Biochemist: What surface does this nanobody cover on its target, the DUF1476 domain-containing protein from Pseudomonadota?

The target sequence is: MGRLFEDRERAEELLFARSEEARFLAHCNALRKLAAYAGERRGLDMQATETYAETLISLSVEGHRDAELLEQVRADIAARNDTIDASEMTAVFGRCLASAAEEMRATR

The starting binder is: QVQLVESGGGLVQPGGSLRLSCAASRSIFSFFMVGWYRQAPGKERESVASHYRGGITFYADSVKGRFTISRDNAKNTVYLQMNSLKPEDTAVYYCTTYKLASNEISWGQGTQVTVSS

Predicted complex (target, then binder):
Amino acid sequence: MGRLFEDRERAEELLFARSEEARFLAHCNALRKLAAYAGERRGLDMQATETYAETLISLSVEGHRDAELLEQVRADIAARNDTIDASEMTAVFGRCLASAAEEMRATR
Amino acid sequence: QVQLVESGGGLVQPGGSLRLSCAASRSIFSFFMVGWYRQAPGKERESVASHYRGGITFYADSVKGRFTISRDNAKNTVYLQMNSLKPEDTAVYYCTTYKLASNEISWGQGTQVTVSS
Repeated sequence: MGRLFEDRERAEELLFARSEEARFLAHCNALRKLAAYAGERRGLDMQATETYAETLISLSVEGHRDAELLEQVRADIAARNDTIDASEMTAVFGRCLASAAEEMRATR
Repeated sequence: QVQLVESGGGLVQPGGSLRLSCAASRSIFSFFMVGWYRQAPGKERESVASHYRGGITFYADSVKGRFTISRDNAKNTVYLQMNSLKPEDTAVYYCTTYKLASNEISWGQGTQVTVSS
């Protein structure tokens, strides 16, 4: 048995000792949650939602600020004839951040 | 499922250097994070180095300045350059990958590094 097949561990289970790495991962997971929220409103399938999450995370890593990402997500939802105002979008992302942070603390 | 095979371990004197390699069976470009963990006998597994897409890296304090993680996407290989090795670095070193979309972690079988005079 050369590897851990079927092991579907979440990133928070890797016992990250670095607070900055944990914050980075929590932020990436918050963007995954944001992409999932937007994907549901846009009618994306699982694979398209995963691609969207990767896109948001890549933009963040390249230096785009959260506010810019939220405006992009709002525009993408609006393109599907669905609307969410800026304050609601901010509230959704705040919940994504809180959820991701809680998941990191819970696995420690 | 990705297969990960570590190589480059061995016996080295304190102050020496080793370069670990981790060959992946599939493109590592698609992995959000590649990393190295280590486990000494009777100790918990600990993160040594992580390399995220976009070039962001993290290192354990005990290895910072001495170890460098890198990836070569064209060769599907992750490297750990280990310099100024100390007896405390003696452990089995595992290559790992994390796939964000599936939230999956994969581990290699490990390669032994022994630092002894």

Structural biologist: It covers a mostly helical surface, where hydrophobic side chains lie among glutamates and arginines. All structures and outcomes here are computational predictions, judged at the interface rather than measured. Numbering runs sequentially along each chain, not by an antibody scheme.

Biochemist: What do the binder mutations R53K and G54P do in CDR2?

Structural biologist: The variant is superior by the score and becomes the reference, the design that mutations build on and are compared with until something outperforms it. Lys53 keeps arginine's salt bridge to target Glu54 and also packs against it. Pro54 rests on target Val61, which glycine only grazed. Proline may offer more nonpolar surface and a stiffer loop, but the pose shifts, and neither mutation can be credited alone.

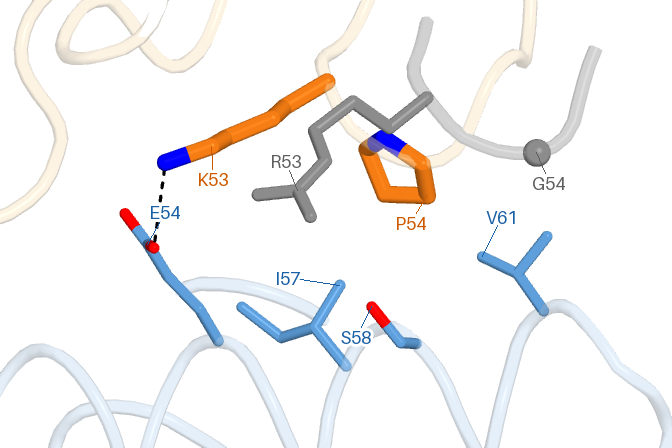
R53K and G54P, with old side chains gray, new ones orange, and target Glu54, Ile57, Ser58 and Val61 blue. The close-ups each come from a single predicted structure, whose polar contacts are dashed; the text follows the consensus of the predictions, so the two can differ.

Biochemist: What about Y52K and I56K in the same loop?

Structural biologist: They are computed to be strongly unfavorable. In the reference, Tyr52 hydrogen-bonds to target Glu21 and lies against target Phe24, while binder Ile56 contacts target Phe24 and Val61. The variant has no reliable placement. Two charged lysines probably suit this largely hydrophobic patch poorly, despite the nearby glutamate.

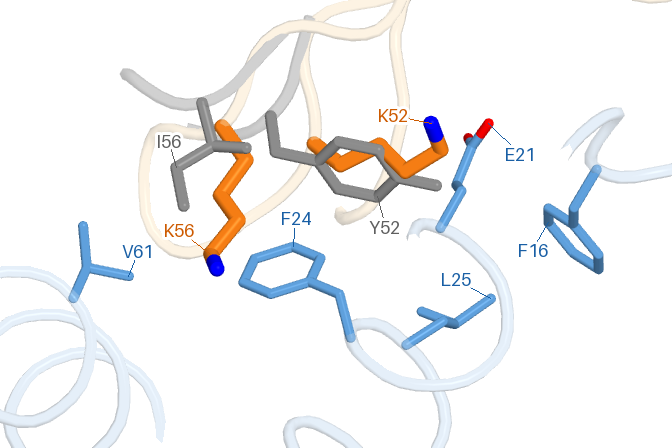
Y52K and I56K overlaid on the reference pose, near target Glu21, Phe24 and Val61.

Biochemist: How do A101F and I105V fare in CDR3?

Structural biologist: This variant is expected to be a stronger binder, and both mutations carry forward. Binder Ala101 packed only against target Glu50, whereas Phe101 also reaches target Arg32, Thr49 and Ala53. Val105 meets target Arg10 and Leu14, where isoleucine had no consistent partner. The broader packing plausibly helps, since even charged residues have carbon-rich stretches for a ring to lean on.

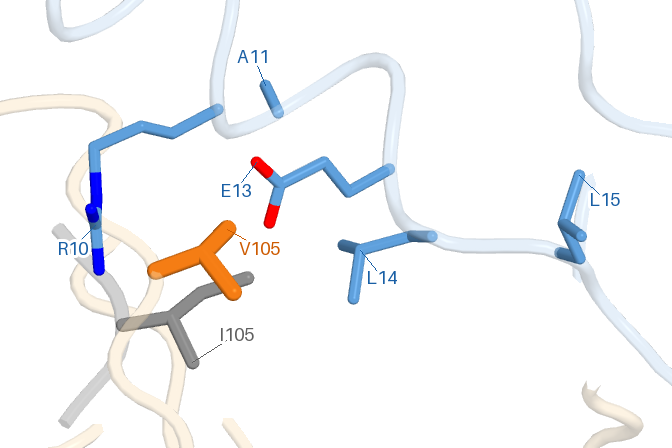
I105V beside target Arg10, Ala11 and Leu14.

Biochemist: And Y98N with L100V, also in CDR3?

Structural biologist: That pair is inferior by the score, so the reference stands. Asn98 loses tyrosine's contact with target Leu25. Leu100 lay against target Asn29 and Arg32, but valine merely brushes target Ile57. The binder shifts, and its Phe32 and Phe101 also lose some packing. The shorter side chains seem unable to span the gap.

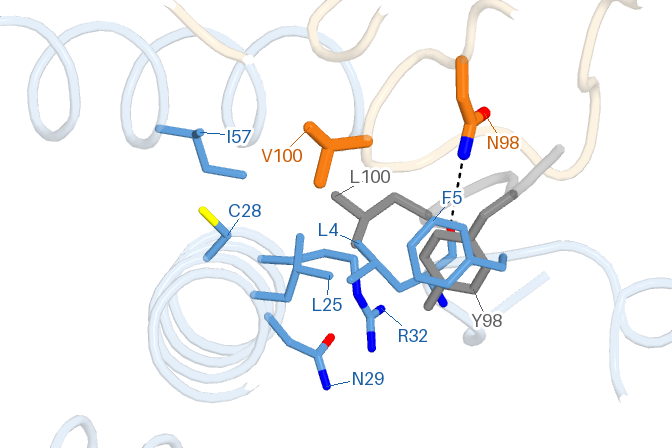
Y98N and L100V with target Leu25, Asn29, Arg32 and Ile57.

Biochemist: Suppose Y98N comes with F58Q instead?

Structural biologist: The result is far inferior by the score. Binder Phe58, in CDR2, normally covers target Glu20, Glu21 and Phe24, and binder Tyr98 meets target Leu25. With amides replacing both rings, no dependable pose emerges, perhaps because two loops lose packing surface at once.

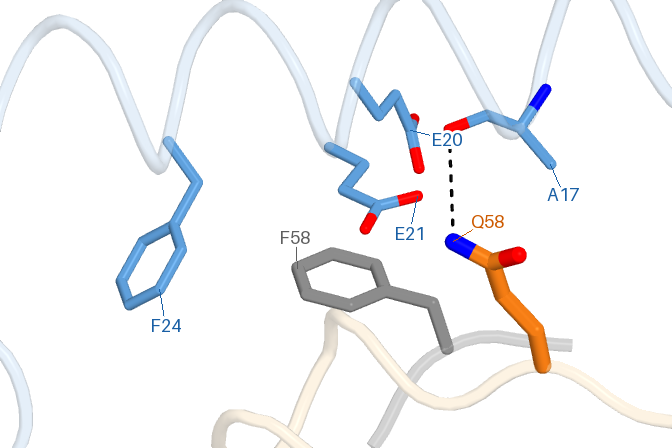
F58Q near target Glu20, Glu21 and Phe24.

Biochemist: What happens with Y52K and Y98W?

Structural biologist: A much weaker binder is expected. The mutations replace the tyrosine facing target Glu21 and Phe24 and the one facing target Leu25, and the complex is too uncertain to assign new contacts. Y52K is the likelier culprit, given its earlier showing, but this pair cannot separate it from the tryptophan.

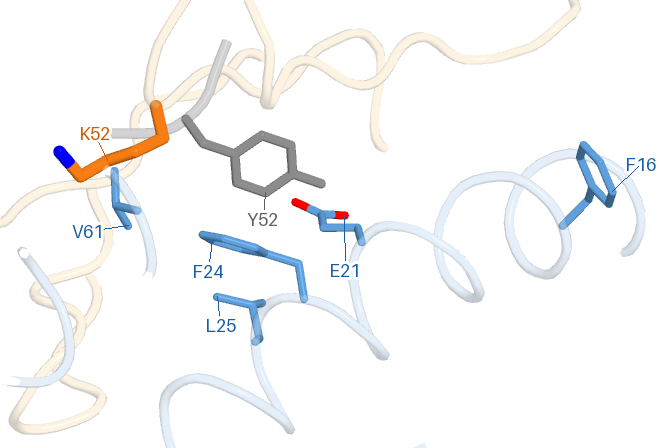
Y52K beside target Glu21, Phe24 and Leu25.

Biochemist: How about Y52L with P54R?

Structural biologist: This is computed to be highly unfavorable. Leucine is hydrophobic but cannot supply tyrosine's hydrogen bond to target Glu21, and arginine puts a flexible, charged chain where proline met target Val61. Either could matter, though without a trustworthy pose that remains inference.

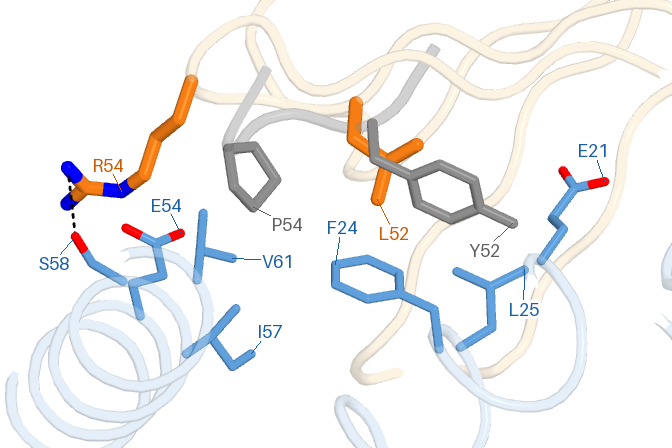
Y52L and P54R with target Glu21, Phe24 and Val61.

Biochemist: What do F32Q in CDR1 and S50N in CDR2 give?

Structural biologist: They give a variant that is inferior by the score. Binder Phe32 sat against target Leu25, Cys28 and Ile57, while glutamine finds no lasting contact. Asn50 retains serine's hydrogen bond to target Glu21. Lost hydrophobic packing therefore seems the likelier cause, and contacts gained as the binder moves, including one from its Ser47 to target Arg18, apparently do not compensate.

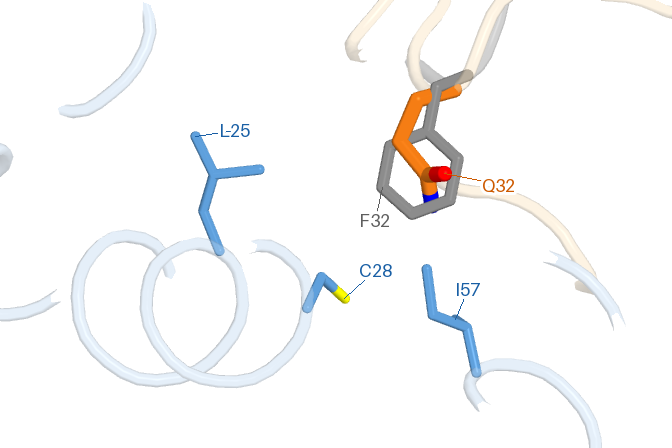
F32Q facing target Leu25, Cys28 and Ile57.

Biochemist: And S50V together with F101P?

Structural biologist: That variant is expected to be a far weaker binder. Valine lacks the hydroxyl that bonded to target Glu21 and hardly reaches it. Proline gives up phenylalanine's whole patch on target Arg32, Thr49, Glu50 and Ala53, and may also distort CDR3. The shifted pose brings binder Tyr98 to target Phe5 but takes it off target Leu25.

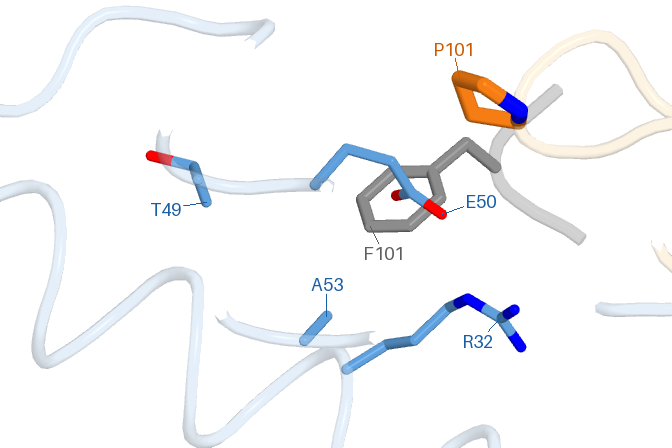
F101P with target Arg32, Thr49, Glu50 and Ala53.

Biochemist: What is the effect of F58N and N103H?

Structural biologist: It is computed to be very unfavorable. Binder Asn103, in CDR3, only skimmed target Ala11, whereas binder Phe58 packed across target Glu20, Glu21 and Phe24. The variant cannot be placed with confidence. Losing the ring is the simpler explanation and agrees with the F58Q variant, although histidine may contribute.

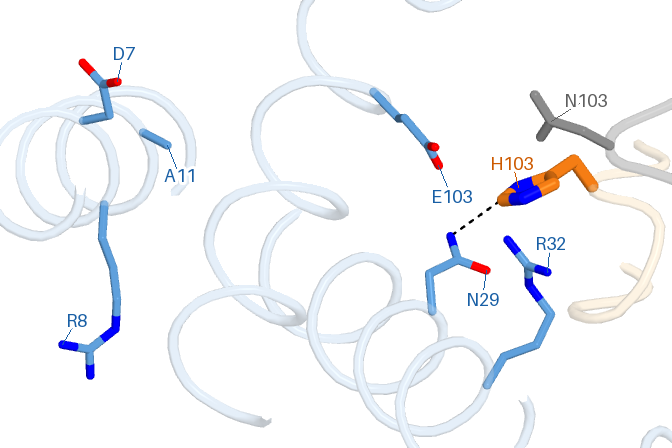
N103H near target Asp7, Arg8 and Ala11.

Biochemist: Where does Y52D with L100I land?

Structural biologist: It is greatly inferior by the score. Aspartate removes the ring from target Phe24 and would put a negative charge beside target Glu21, inviting repulsion. Isoleucine changes the branching of the side chain that met target Asn29 and Arg32. There is no credible pose in which to check either effect.

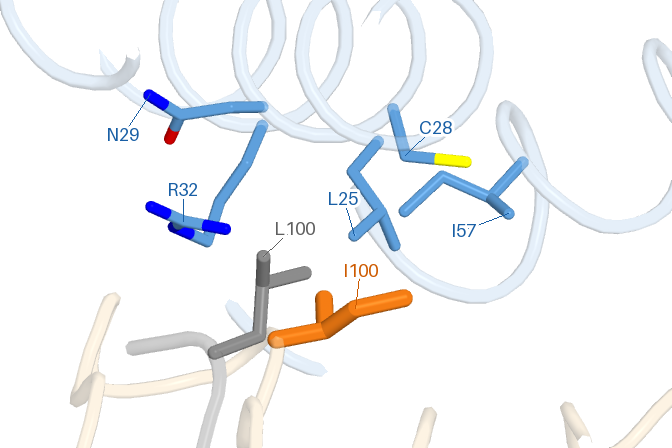
L100I among target Cys28, Asn29, Arg32 and Ile57.

Biochemist: What about M33Y in CDR1 with Y98W?

Structural biologist: The pair is computed to be favorable and joins the reference. Met33 only grazed target Leu14, but Tyr33 packs against target Leu15. Trp98 keeps the contact with target Leu25 and adds target Arg8. As the pose adjusts, binder Ser47 and Ser50 hydrogen-bond to target Arg18, and the binder's Leu100 backbone to target Arg8, although its Phe32 leaves target Leu25. The larger rings may seat the binder more fully. Tryptophan's fit here also suggests that Y52K was the problem in their earlier pairing.

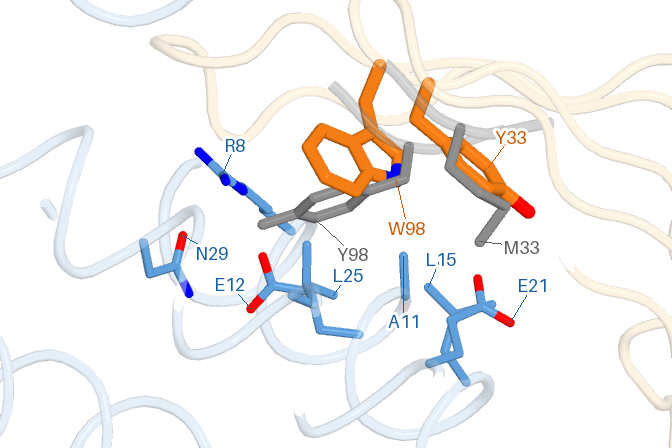
M33Y and Y98W with target Arg8, Leu15 and Leu25.

Biochemist: How do S50Y and Y59R do in CDR2?

Structural biologist: They are expected to make a much weaker binder. Ser50 hydrogen-bonded to target Arg18 and Glu21, and binder Tyr59 bonded to that arginine through its backbone. No convincing arrangement is found for the variant. A backbone bond can in principle survive substitution, so crowding by the bulky Tyr50 is the more plausible cause.

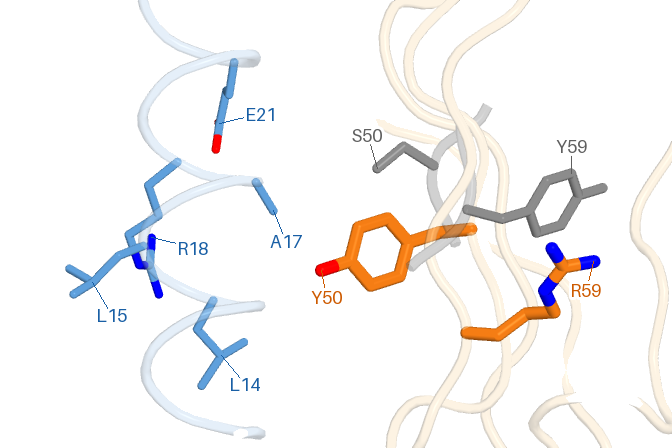
S50Y and Y59R beside target Leu15, Arg18 and Glu21.

Biochemist: And changing two lysines, with K53N and K99N?

Structural biologist: That is computed to be unfavorable. Asn53 loses the salt bridge and packing with target Glu54, and just brushes target Val61. Lys99, in CDR3, had only glancing contact with target Arg8 and Glu50, and asparagine holds none steadily. The missing charge pair may explain it, though the binder also shifts and its Trp98 and Leu100 let go of target Arg8.

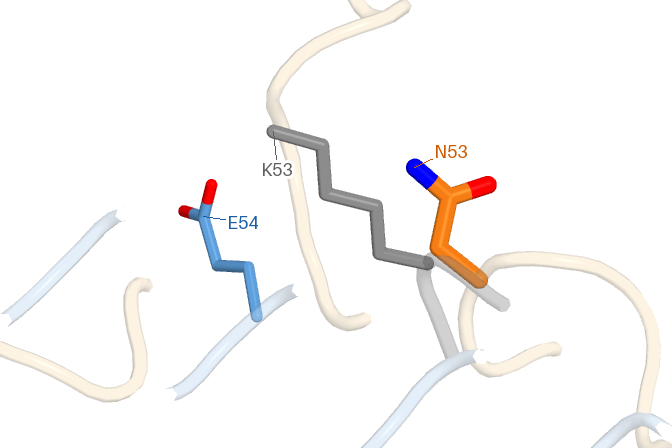
K53N opposite target Glu54.

Biochemist: What comes of S50G with S102R?

Structural biologist: The variant is inferior by the score. Glycine forfeits serine's hydrogen bonds to target Arg18 and Glu21. In CDR3, Ser102 scarcely reached target Arg8, and its replacement finds no stable partner. Binder Ser47 also loses target Arg18 as the pose moves, so the polar network seems to unravel with little in return.

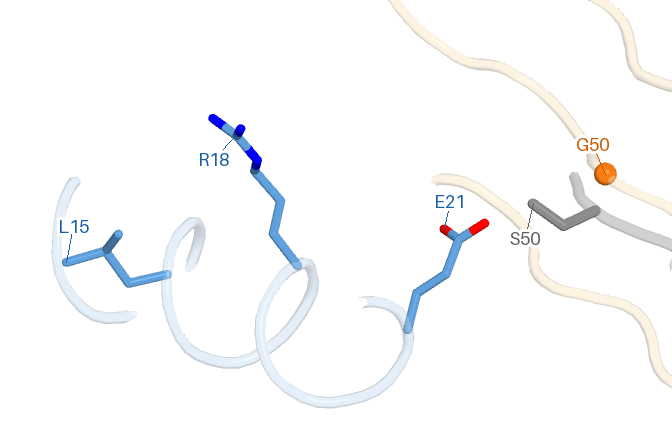
S50G near target Leu15, Arg18 and Glu21.

Biochemist: What if Y33M restores the methionine, alongside F101S?

Structural biologist: The combination is computed to be strongly unfavorable. Met33 loses tyrosine's packing on target Leu15. Phe101 spanned target Arg32, Met46, Thr49, Glu50 and Ala53, whereas serine only skims target Glu50 and Glu54 in an altered pose. As with the F101P variant, losing this ring looks costly, but the reversion may share the blame.

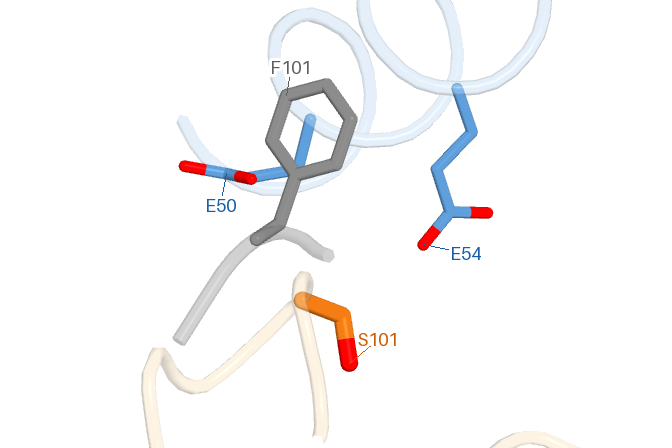
F101S near target Glu50 and Glu54, with the reference binder overlaid on the variant's pose.

Biochemist: How do Y52R and E104Y fare?

Structural biologist: They are far inferior by the score. Binder Tyr52 bonded to target Glu21 and packed against target Phe24 and Leu25, while Glu104 in CDR3 rested on target Leu4. The variant's placement is unresolved. Arginine could in principle pair with the glutamate, but probably cannot stand in for the ring, and the effect of E104Y alone is unknown.

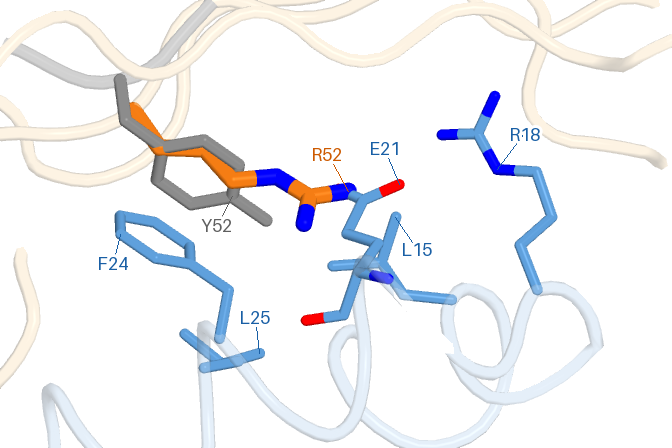
Y52R overlaid on the reference pose, near target Glu21, Phe24 and Leu25.

Biochemist: Which design comes out best overall?

Structural biologist: It is the one carrying M33Y, R53K, G54P, Y98W, A101F and I105V. It is far superior to the start by the score, and its interface is predicted with confidence.

Its sequence is: QVQLVESGGGLVQPGGSLRLSCAASRSIFSFFYVGWYRQAPGKERESVASHYKPGITFYADSVKGRFTISRDNAKNTVYLQMNSLKPEDTAVYYCTTWKLFSNEVSWGQGTQVTVSS

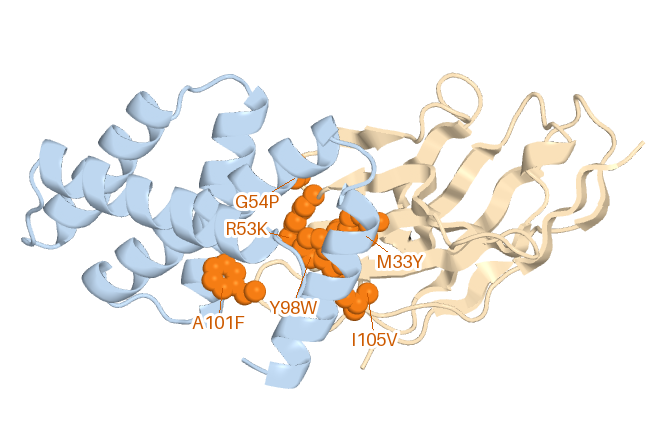
The whole final complex, with the target pale blue, the binder pale orange and side chains that differ from the start as orange spheres.

Biochemist: So what does this target want from a binder?

Structural biologist: The predictions favor broad aromatic and hydrophobic packing around a few well-placed polar groups, though paired mutations leave each position's share uncertain. In CDR2, they favor Tyr52 and Phe58 over target Glu21 and Phe24, a small hydroxyl at position 50 between target Arg18 and Glu21, a positive charge at 53 for target Glu54, and proline at 54 against target Val61.

In CDR1, they favor Phe32 on target Cys28 and Ile57, and Tyr33 on target Leu15. In CDR3, they favor Trp98 across target Arg8 and Leu25, Leu100 and Phe101 around target Arg32 and Ala53, and Val105 by target Ala11.

They argue against replacing binder Tyr52 with charged or aliphatic residues, trading the rings at binder positions 32, 58, 98 and 101 for smaller or polar side chains, and making binder position 50 bulky or unable to hydrogen-bond.